A phenylalanine, flanked by a serine and two aspartates, marks the site where this antibody Fv meets its target, bacterial D-alanine--poly(phosphoribitol) ligase subunit 2. All structures and binding effects described here are computed estimates, and none has been tested by experiment.

Target sequence: METHMEELLRILKELRPDIDFNEKKALIDDGVLDSFDIVALVGEIGETFDVQIGVEGLVPENFNTVQAILGLINRLRDGE

Starting Fv: VH: EVTLKESGPALVKPTQTLTLTCTFSGFSLSDPGVEAGWIRQPPGKALEWLANIWGEYFKFYNPSLKNRLTISKDTSKNQVVLTMTNMDPVDTATYYCARITAKAFDVWGQGTMVTVSS VL: DIQMTQSPSSLSASVGDRVTITCLASEDIGGYLAWYQQKPGKAPKLLIYAADDLESGVPSRFSGSGSGTDYTLTISSLQPEDFATYYCQQVYYAPWTFGGGTKVEIK

In silico complex, binder last:
Amino acid sequence: METHMEELLRILKELRPDIDFNEKKALIDDGVLDSFDIVALVGEIGETFDVQIGVEGLVPENFNTVQAILGLINRLRDGE
Amino acid sequence: EVTLKESGPALVKPTQTLTLTCTFSGFSLSDPGVEAGWIRQPPGKALEWLANIWGEYFKFYNPSLKNRLTISKDTSKNQVVLTMTNMDPVDTATYYCARITAKAFDVWGQGTMVTVSS
Amino acid sequence: DIQMTQSPSSLSASVGDRVTITCLASEDIGGYLAWYQQKPGKAPKLLIYAADDLESGVPSRFSGSGSGTDYTLTISSLQPEDFATYYCQQVYYAPWTFGGGTKVEIK
């Protein structure tokens, strides 16, 4: 059974196979992910994890690292 | 119907700061997921991407101009604002704002010509 | 930065001709390419996104194709209203660079 981290990393790798997501700390702040990547990522996360990322969740600190993205997913799935 | 309109000064002196405003009509910038950007075109030359804003906090800049550009959104006025510091005659161009949908600039303003000269 | 080289820089053709414009990227852009039409004194207008998807309201005589580094805009039967300059743009990797443009003139 695939973990949420494993599913998230697969999504990220399919989106941007050229990026080593485990080594990046500022995916948004350093422009590593662009606006098109974020739009696609939000859509794929919503479908894969059955969550809705609301406007309050659309801030750089939720997307600057893989761990931050996973944290957002887990909070949304917990109903928080 | 969605329309965009740029406004700002037509003439700027070298070293001054340019502020351009893009006003949306027929669409709300407070809608989640709305993205807008700025592109310029020097007379007779190709288009150059400047910056995008998605939501209030996701801002993306052309790396060659990043230290000179600031993009922001004023949802109460339905406007996107671009500020460009230390203007130079080579920055003379028509400046466009545009909406971004599905990896393309799908709606453009008519453009505003900005001339930078002494 | 990804460089976009358009060719030809200009062309003249007759109404009814098939016109082909090419755009060469300096590296693989995975089909993340748009085509725009710009008439004198006007803002650009989106024609094609994602290399081959026709924007709503754009005549079917316009089509896009290509993959990797090589992309093509085709006008199957040139019309008088197609007098314009055409630009490609890659949206794979920032900065989202445009080609130098192709000016199409009607004979």

HC and LC denote the binder's heavy and light chains, each numbered sequentially. The phenylalanine, target F36, lies in a helix and initially meets HC I100, HC K103, LC V91 and LC W96. CDR-H2 covers a neighboring hydrophobic patch. Each variant is built on and compared with the reference, the best design so far, beginning with the starting Fv.

## Variant 1: HC K103V

HC K103, in CDR-H3, rests against target F36. The binder carrying valine here is predicted to underperform the reference by a wide margin. No reliable bound arrangement emerges, so its contacts are unknown. A short, branched side chain probably lacks the reach of lysine, and it brings no charge to complement the nearby target aspartates.

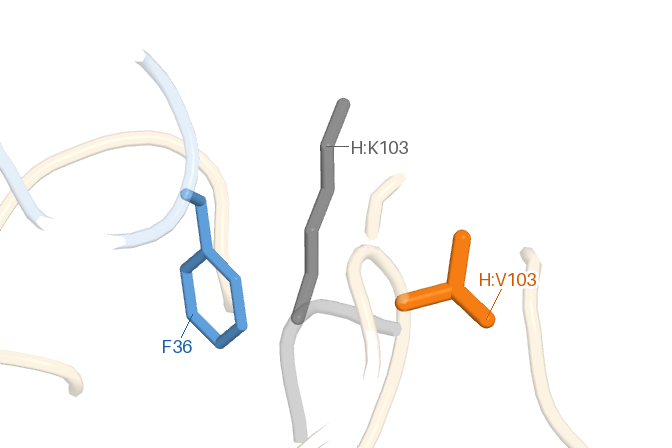
HC K103V beside target F36, with the old side chain in gray, the new one in orange and the target in blue. Each close-up shows one of several predicted models, with close polar atoms joined by dashes; the text counts only contacts that most of the models share.

## Variant 2: HC Y57K, HC F60Q, LC W96L

HC Y57 contacts target V59 and P60, and HC F60 contacts target D34 and S35. LC W96 lies against target F36 and hydrogen-bonds to D34. In a word, the prediction for replacing all three is worse, and by far. The complex cannot be modeled with confidence. Losing so much aromatic surface is a plausible cause, though no single mutation can be blamed.

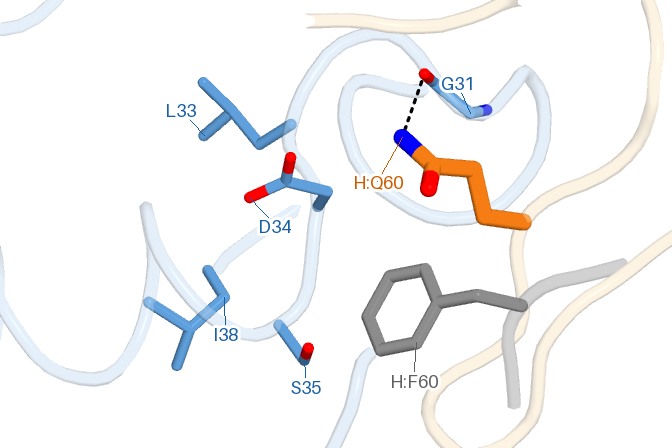
HC F60Q with target G31, L33, D34, S35 and I38.

## Variant 3: HC W54F, Y57V, F60Q

These mutations all fall in CDR-H2. HC W54 covers target I38, V39 and L58, while HC Y57 and F60 make the contacts just described. The predicted change in binding is a large decrease. The Fv finds no dependable placement, perhaps because three smaller side chains leave the loop fitting the target too loosely.

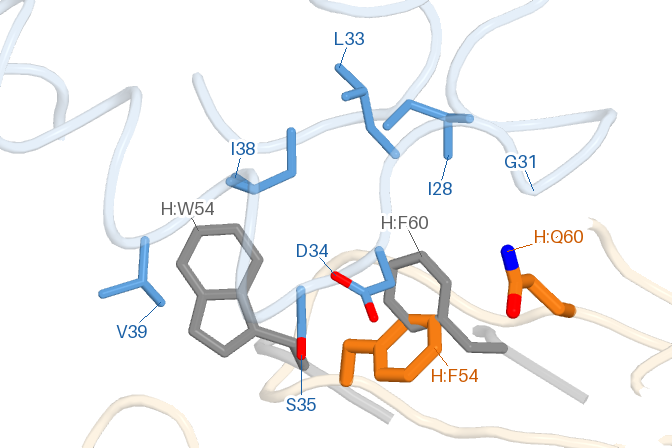
HC F60Q and W54F near target D34, S35, I38 and V39.

## Variant 4: HC P32Y, HC K103V, LC V91D

HC P32, in CDR-H1, has no consistent target contact, whereas HC K103 and LC V91 both touch target F36. This variant is predicted to fall far short of the reference, and its binding geometry is uncertain. An aspartate against a phenyl ring may be costly, but HC K103V gives a similar result alone, so the other two mutations cannot be judged.

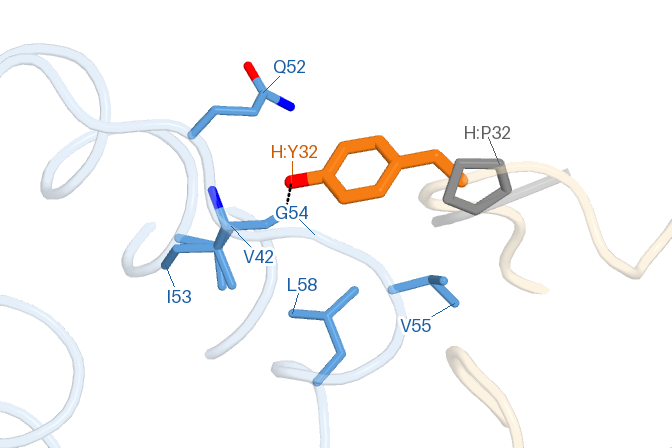
HC P32Y with target V42, Q52, I53, G54, V55 and L58.

## Variant 5: HC F60V

Here HC F60, whose ring lies over target D34 and S35, changes alone. The computed verdict is much worse. Again there is no trustworthy model of the complex. Valine preserves hydrophobicity, which suggests that the size or flat shape of the ring matters.

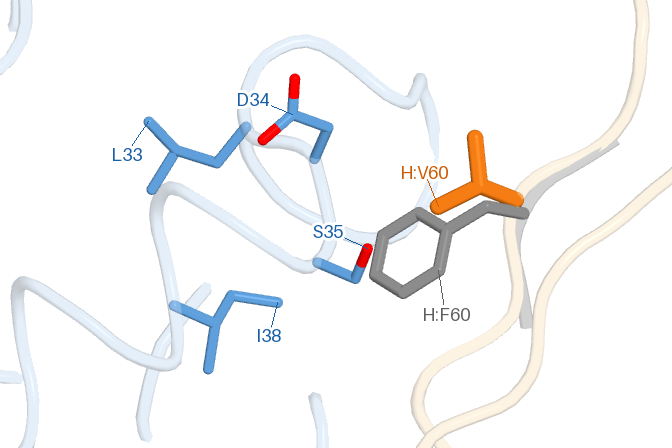
HC F60V, laid onto the earlier design's pose, with target L33, D34, S35 and I38.

## Variant 6: LC Y93N

LC Y93, in CDR-L3, only grazes target R16. With asparagine, predicted binding shows a large increase, and this variant becomes the reference. LC N93 hydrogen-bonds to target R16, although LC W96 loses its packing against target D34. A compact amide probably presents an acceptor to the arginine more readily than the long phenol does.

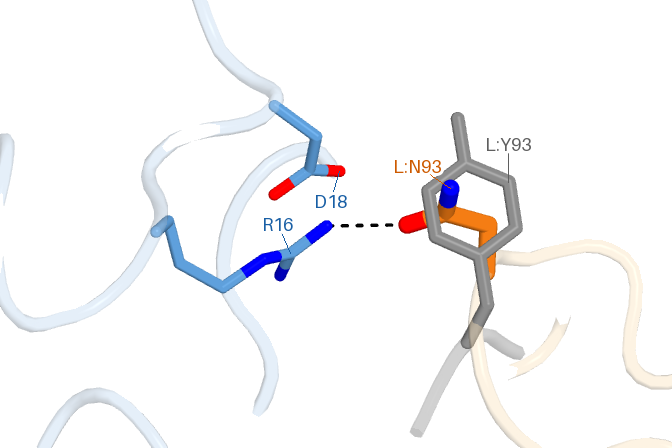
LC Y93N with target R16 and D18.

## Variant 7: LC N93T

Threonine replaces the asparagine that hydrogen-bonds to target R16. The resulting binder is predicted to perform far below the reference. LC T93 merely brushes target R16 and V32, and the bond is gone. Being small and polar is apparently insufficient, perhaps because threonine holds its hydroxyl too close to the backbone.

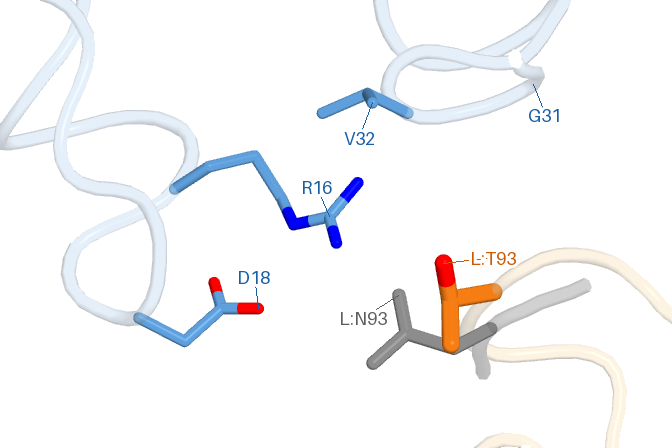
LC N93T with target R16, D18, G31 and V32.

## Variant 8: HC F58M

HC F58, in CDR-H2, nestles among target I28, I38, L58, V59, P60 and F63. In brief, the prediction for methionine is far worse. HC M58 keeps most of these neighbors but loses target I38 and F63. Elsewhere, HC Y57 parts from target P60 and LC W96 regains its packing on target D34. A flexible thioether seems to fill this hydrophobic patch less completely than a broad, rigid ring.

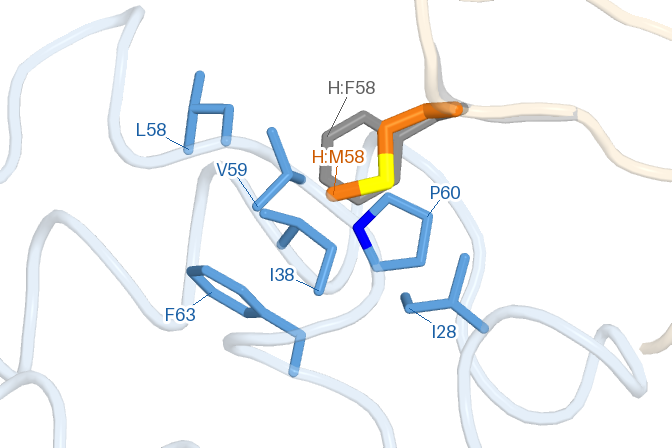
HC F58M among target I28, I38, L58, V59, P60 and F63.

## Variant 9: HC K103R

In the current reference, HC K103 touches target F36 and also forms a salt bridge with D34. The computed effect of arginine is an increase in binding, and the mutation is carried forward. HC R103 keeps both contacts and adds a salt bridge to target D37, while LC Y92 comes against target R16. The wide guanidinium group likely suits this site because it can span both carboxylates.

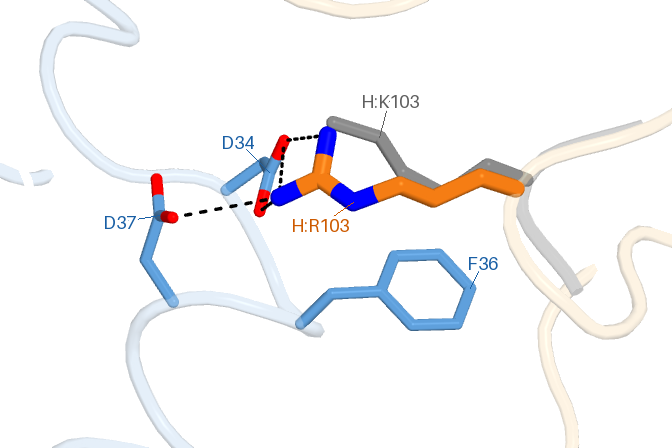
HC K103R with target D34, F36 and D37.

## Variant 10: HC Y57W, F58Y, R103I

HC Y57 touches target P60, HC F58 occupies the hydrophobic patch, and HC R103 engages target D34, F36 and D37. With all three replaced, the binder is predicted to trail the reference badly. No convincing complex is obtained. Isoleucine cannot form salt bridges, and the enlarged aromatics may crowd the patch, but these effects cannot be separated.

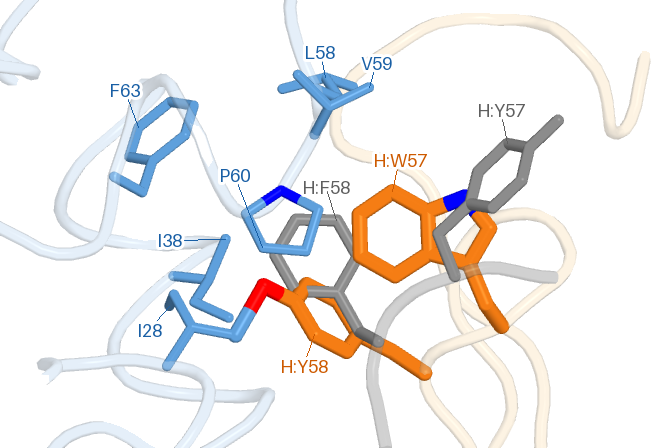
HC F58Y and Y57W with target I28, I38, L58, V59, P60 and F63.

## Variant 11: HC W54V, LC N93Q, LC W96R

HC W54 now covers target S35, I38 and V39, LC N93 bonds to target R16, and LC W96 rests on target D34. Summed up, the prediction is much worse. HC V54 loses target I38, and LC Q93 gives up the hydrogen bond and only skims target D34. LC R96 forms a salt bridge with target D34, hydrogen-bonds to S35 and touches F36, but HC R103 loses its own bridge to that aspartate. The two arginines may compete, and the added contacts apparently fail to repay the losses.

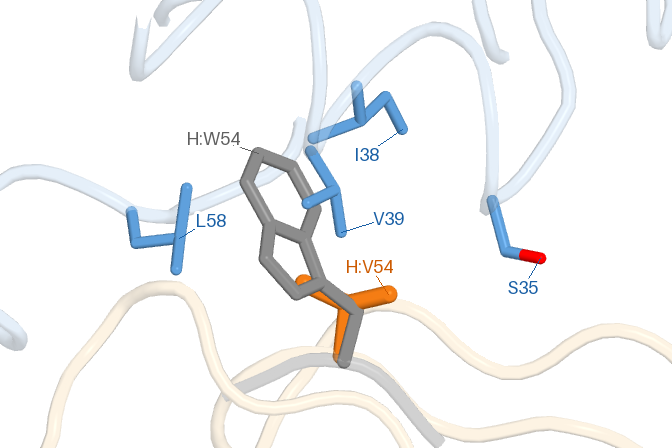
HC W54V, with the old binder laid onto the new pose, beside target S35, I38, V39 and L58.

## Variant 12: LC G30I, Y32R, P95F

LC G30 and Y32 lie in CDR-L1 and LC P95 in CDR-L3, and none touches the target consistently. The predicted change in binding is an increase, so all three mutations join the reference. LC I30 meets target D18, and LC F95 lies on target D30 and G31. LC R32 forms salt bridges with target D34 and D37, while pressing against the like-charged target R16.

Nearby, LC A94 gains a backbone-to-backbone hydrogen bond with target G31, and LC Y92 trades packing for a hydrogen bond to target R16. HC F60 leaves target D34 and S35. The wider light-chain footprint probably outweighs this loss and any repulsion, but the credit belongs to the set.

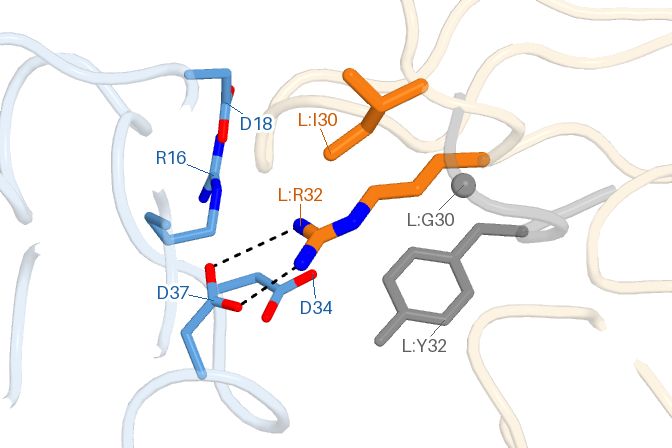
LC Y32R and G30I with target R16, D18, D34 and D37.

## Variant 13: HC F60H

HC F60 now makes only glancing contact with target I28 and L33. The histidine variant is predicted to roughly match the reference, which keeps phenylalanine. HC H60 hydrogen-bonds to the backbone of target I28, while HC F58 loses target I38 and LC A94 loses target D34. These changes may cancel. A flat ring may also explain why histidine fares better than valine, although valine is tested in an earlier background.

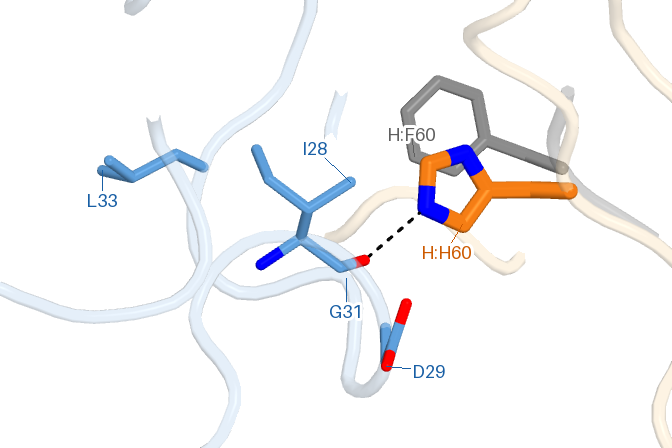
HC F60H with target I28, D29, G31 and L33.

## Variant 14: HC R103K

HC R103, which bridges target D34 and D37 and touches F36, reverts to lysine. In a word, the prediction is worse. HC K103 retains target D34 and F36 but loses D37. The links from LC I30, R32 and Y92 to target D18, D34 and R16, respectively, also lapse. Arginine is thus favored in both backgrounds, plausibly because its double bridge helps seat the light chain too.

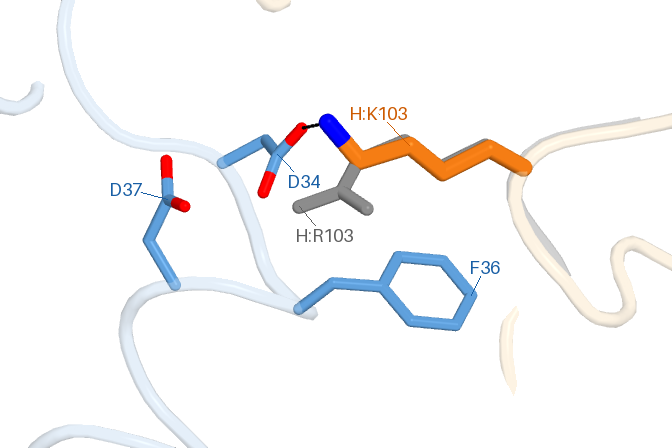
HC R103K with target D34, F36 and D37.

## Variant 15: HC W54S, LC A94T, LC F95N

HC W54 covers target S35, I38 and V39. LC A94 bonds to the backbone of target G31 and touches D34, and LC F95 lies on target D30 and G31. Computed binding shows a large decrease. HC S54 and LC T94 keep only marginal contacts, LC N95 has no consistent partner, and LC I30 and R32 lose contacts as well. Stripping aromatic surface from both chains probably loosens the interface, though each mutation's share is unknown.

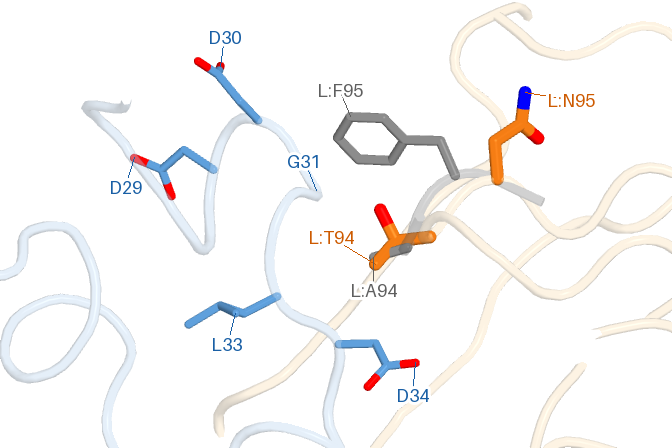
LC A94T and F95N with target D29, D30, G31, L33 and D34.

## Variant 16: LC N93L

In this reference, LC N93 no longer bonds to target R16 and only brushes G31. The binder carrying leucine is predicted to underperform it greatly. LC L93 scarcely reaches target R16 and D34, and the Fv shifts, gaining some heavy-chain contacts but breaking the bridge from HC R103 to target D34. The asparagine's own contacts do not explain so large an effect. It may help shape CDR-L3.

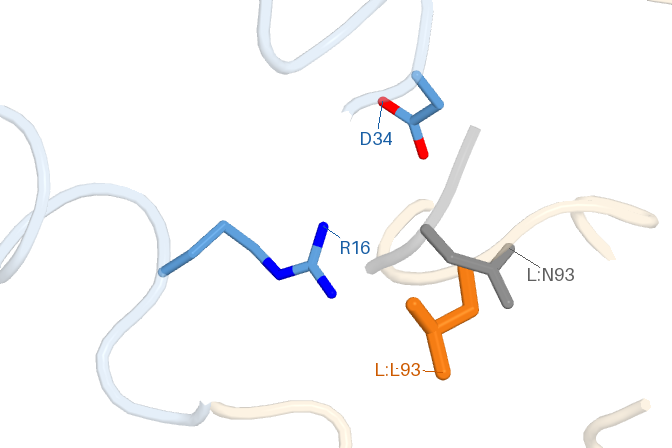
LC N93L, with the old binder laid onto the new pose, near target R16 and D34.

## Variant 17: HC I100K

HC I100, in CDR-H3, sits against target F36. The computed verdict on lysine is far worse. HC K100 loses the ring and hardly touches target D34, while LC R32, Y92 and A94 each lose an interaction. Despite the acidic surroundings, this position seems to need nonpolar packing, and another cation may disturb those already present.

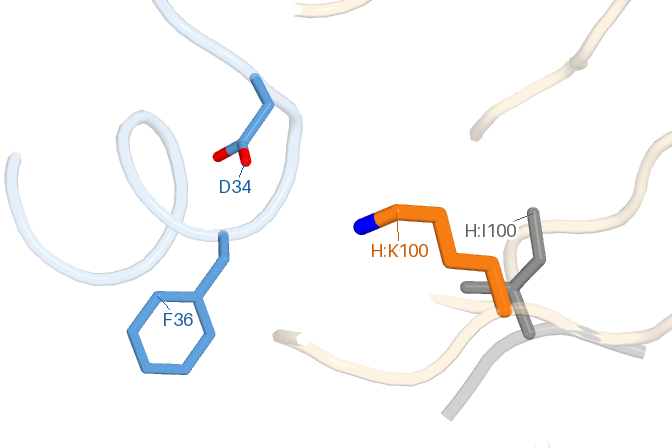
HC I100K with target D34 and F36.

## What the target asks of a binder

The best design is variant 12, which carries HC K103R with LC G30I, Y32R, Y93N and P95F. It is predicted to bind far better than the starting Fv, and its interface is modeled with confidence.

Final Fv: VH: EVTLKESGPALVKPTQTLTLTCTFSGFSLSDPGVEAGWIRQPPGKALEWLANIWGEYFKFYNPSLKNRLTISKDTSKNQVVLTMTNMDPVDTATYYCARITARAFDVWGQGTMVTVSS VL: DIQMTQSPSSLSASVGDRVTITCLASEDIIGRLAWYQQKPGKAPKLLIYAADDLESGVPSRFSGSGSGTDYTLTISSLQPEDFATYYCQQVYNAFWTFGGGTKVEIK

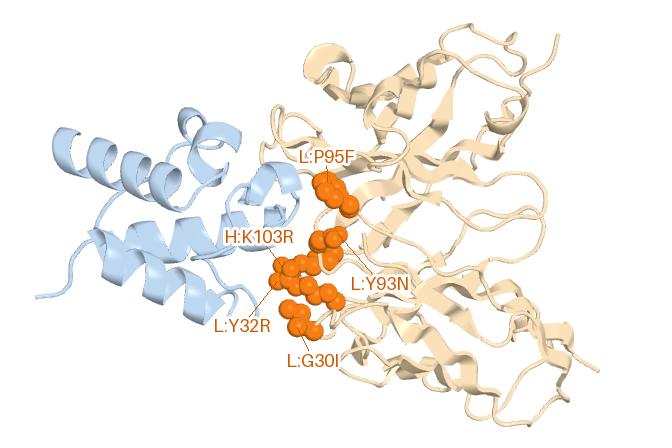
The whole final complex, with the target in pale blue, the binder in pale orange and side chains that differ from the start as orange spheres.

The predictions favor nonpolar contact with target F36, supplied by isoleucine at HC 100, and an arginine at HC 103 that spans target D34 and D37. On the hydrophobic patch they favor phenylalanine at HC 58, accompanied by HC W54 and Y57, which are tested only in combinations. HC E35, never varied, hydrogen-bonds to target S35. HC 60 accepts phenylalanine or histidine.

Along the target's edge at R16, D18, D30 and G31, the predictions favor asparagine at LC 93 and, as a group, LC I30, R32 and F95, with hydrogen bonds from LC Y92 and the LC A94 backbone. They argue against trading interface rings for smaller nonaromatic side chains, shortening HC 103, substituting LC N93, or placing a charge at HC 100. Positive charge appears useful where it reaches the target's aspartates without displacing hydrophobic packing or an existing salt bridge.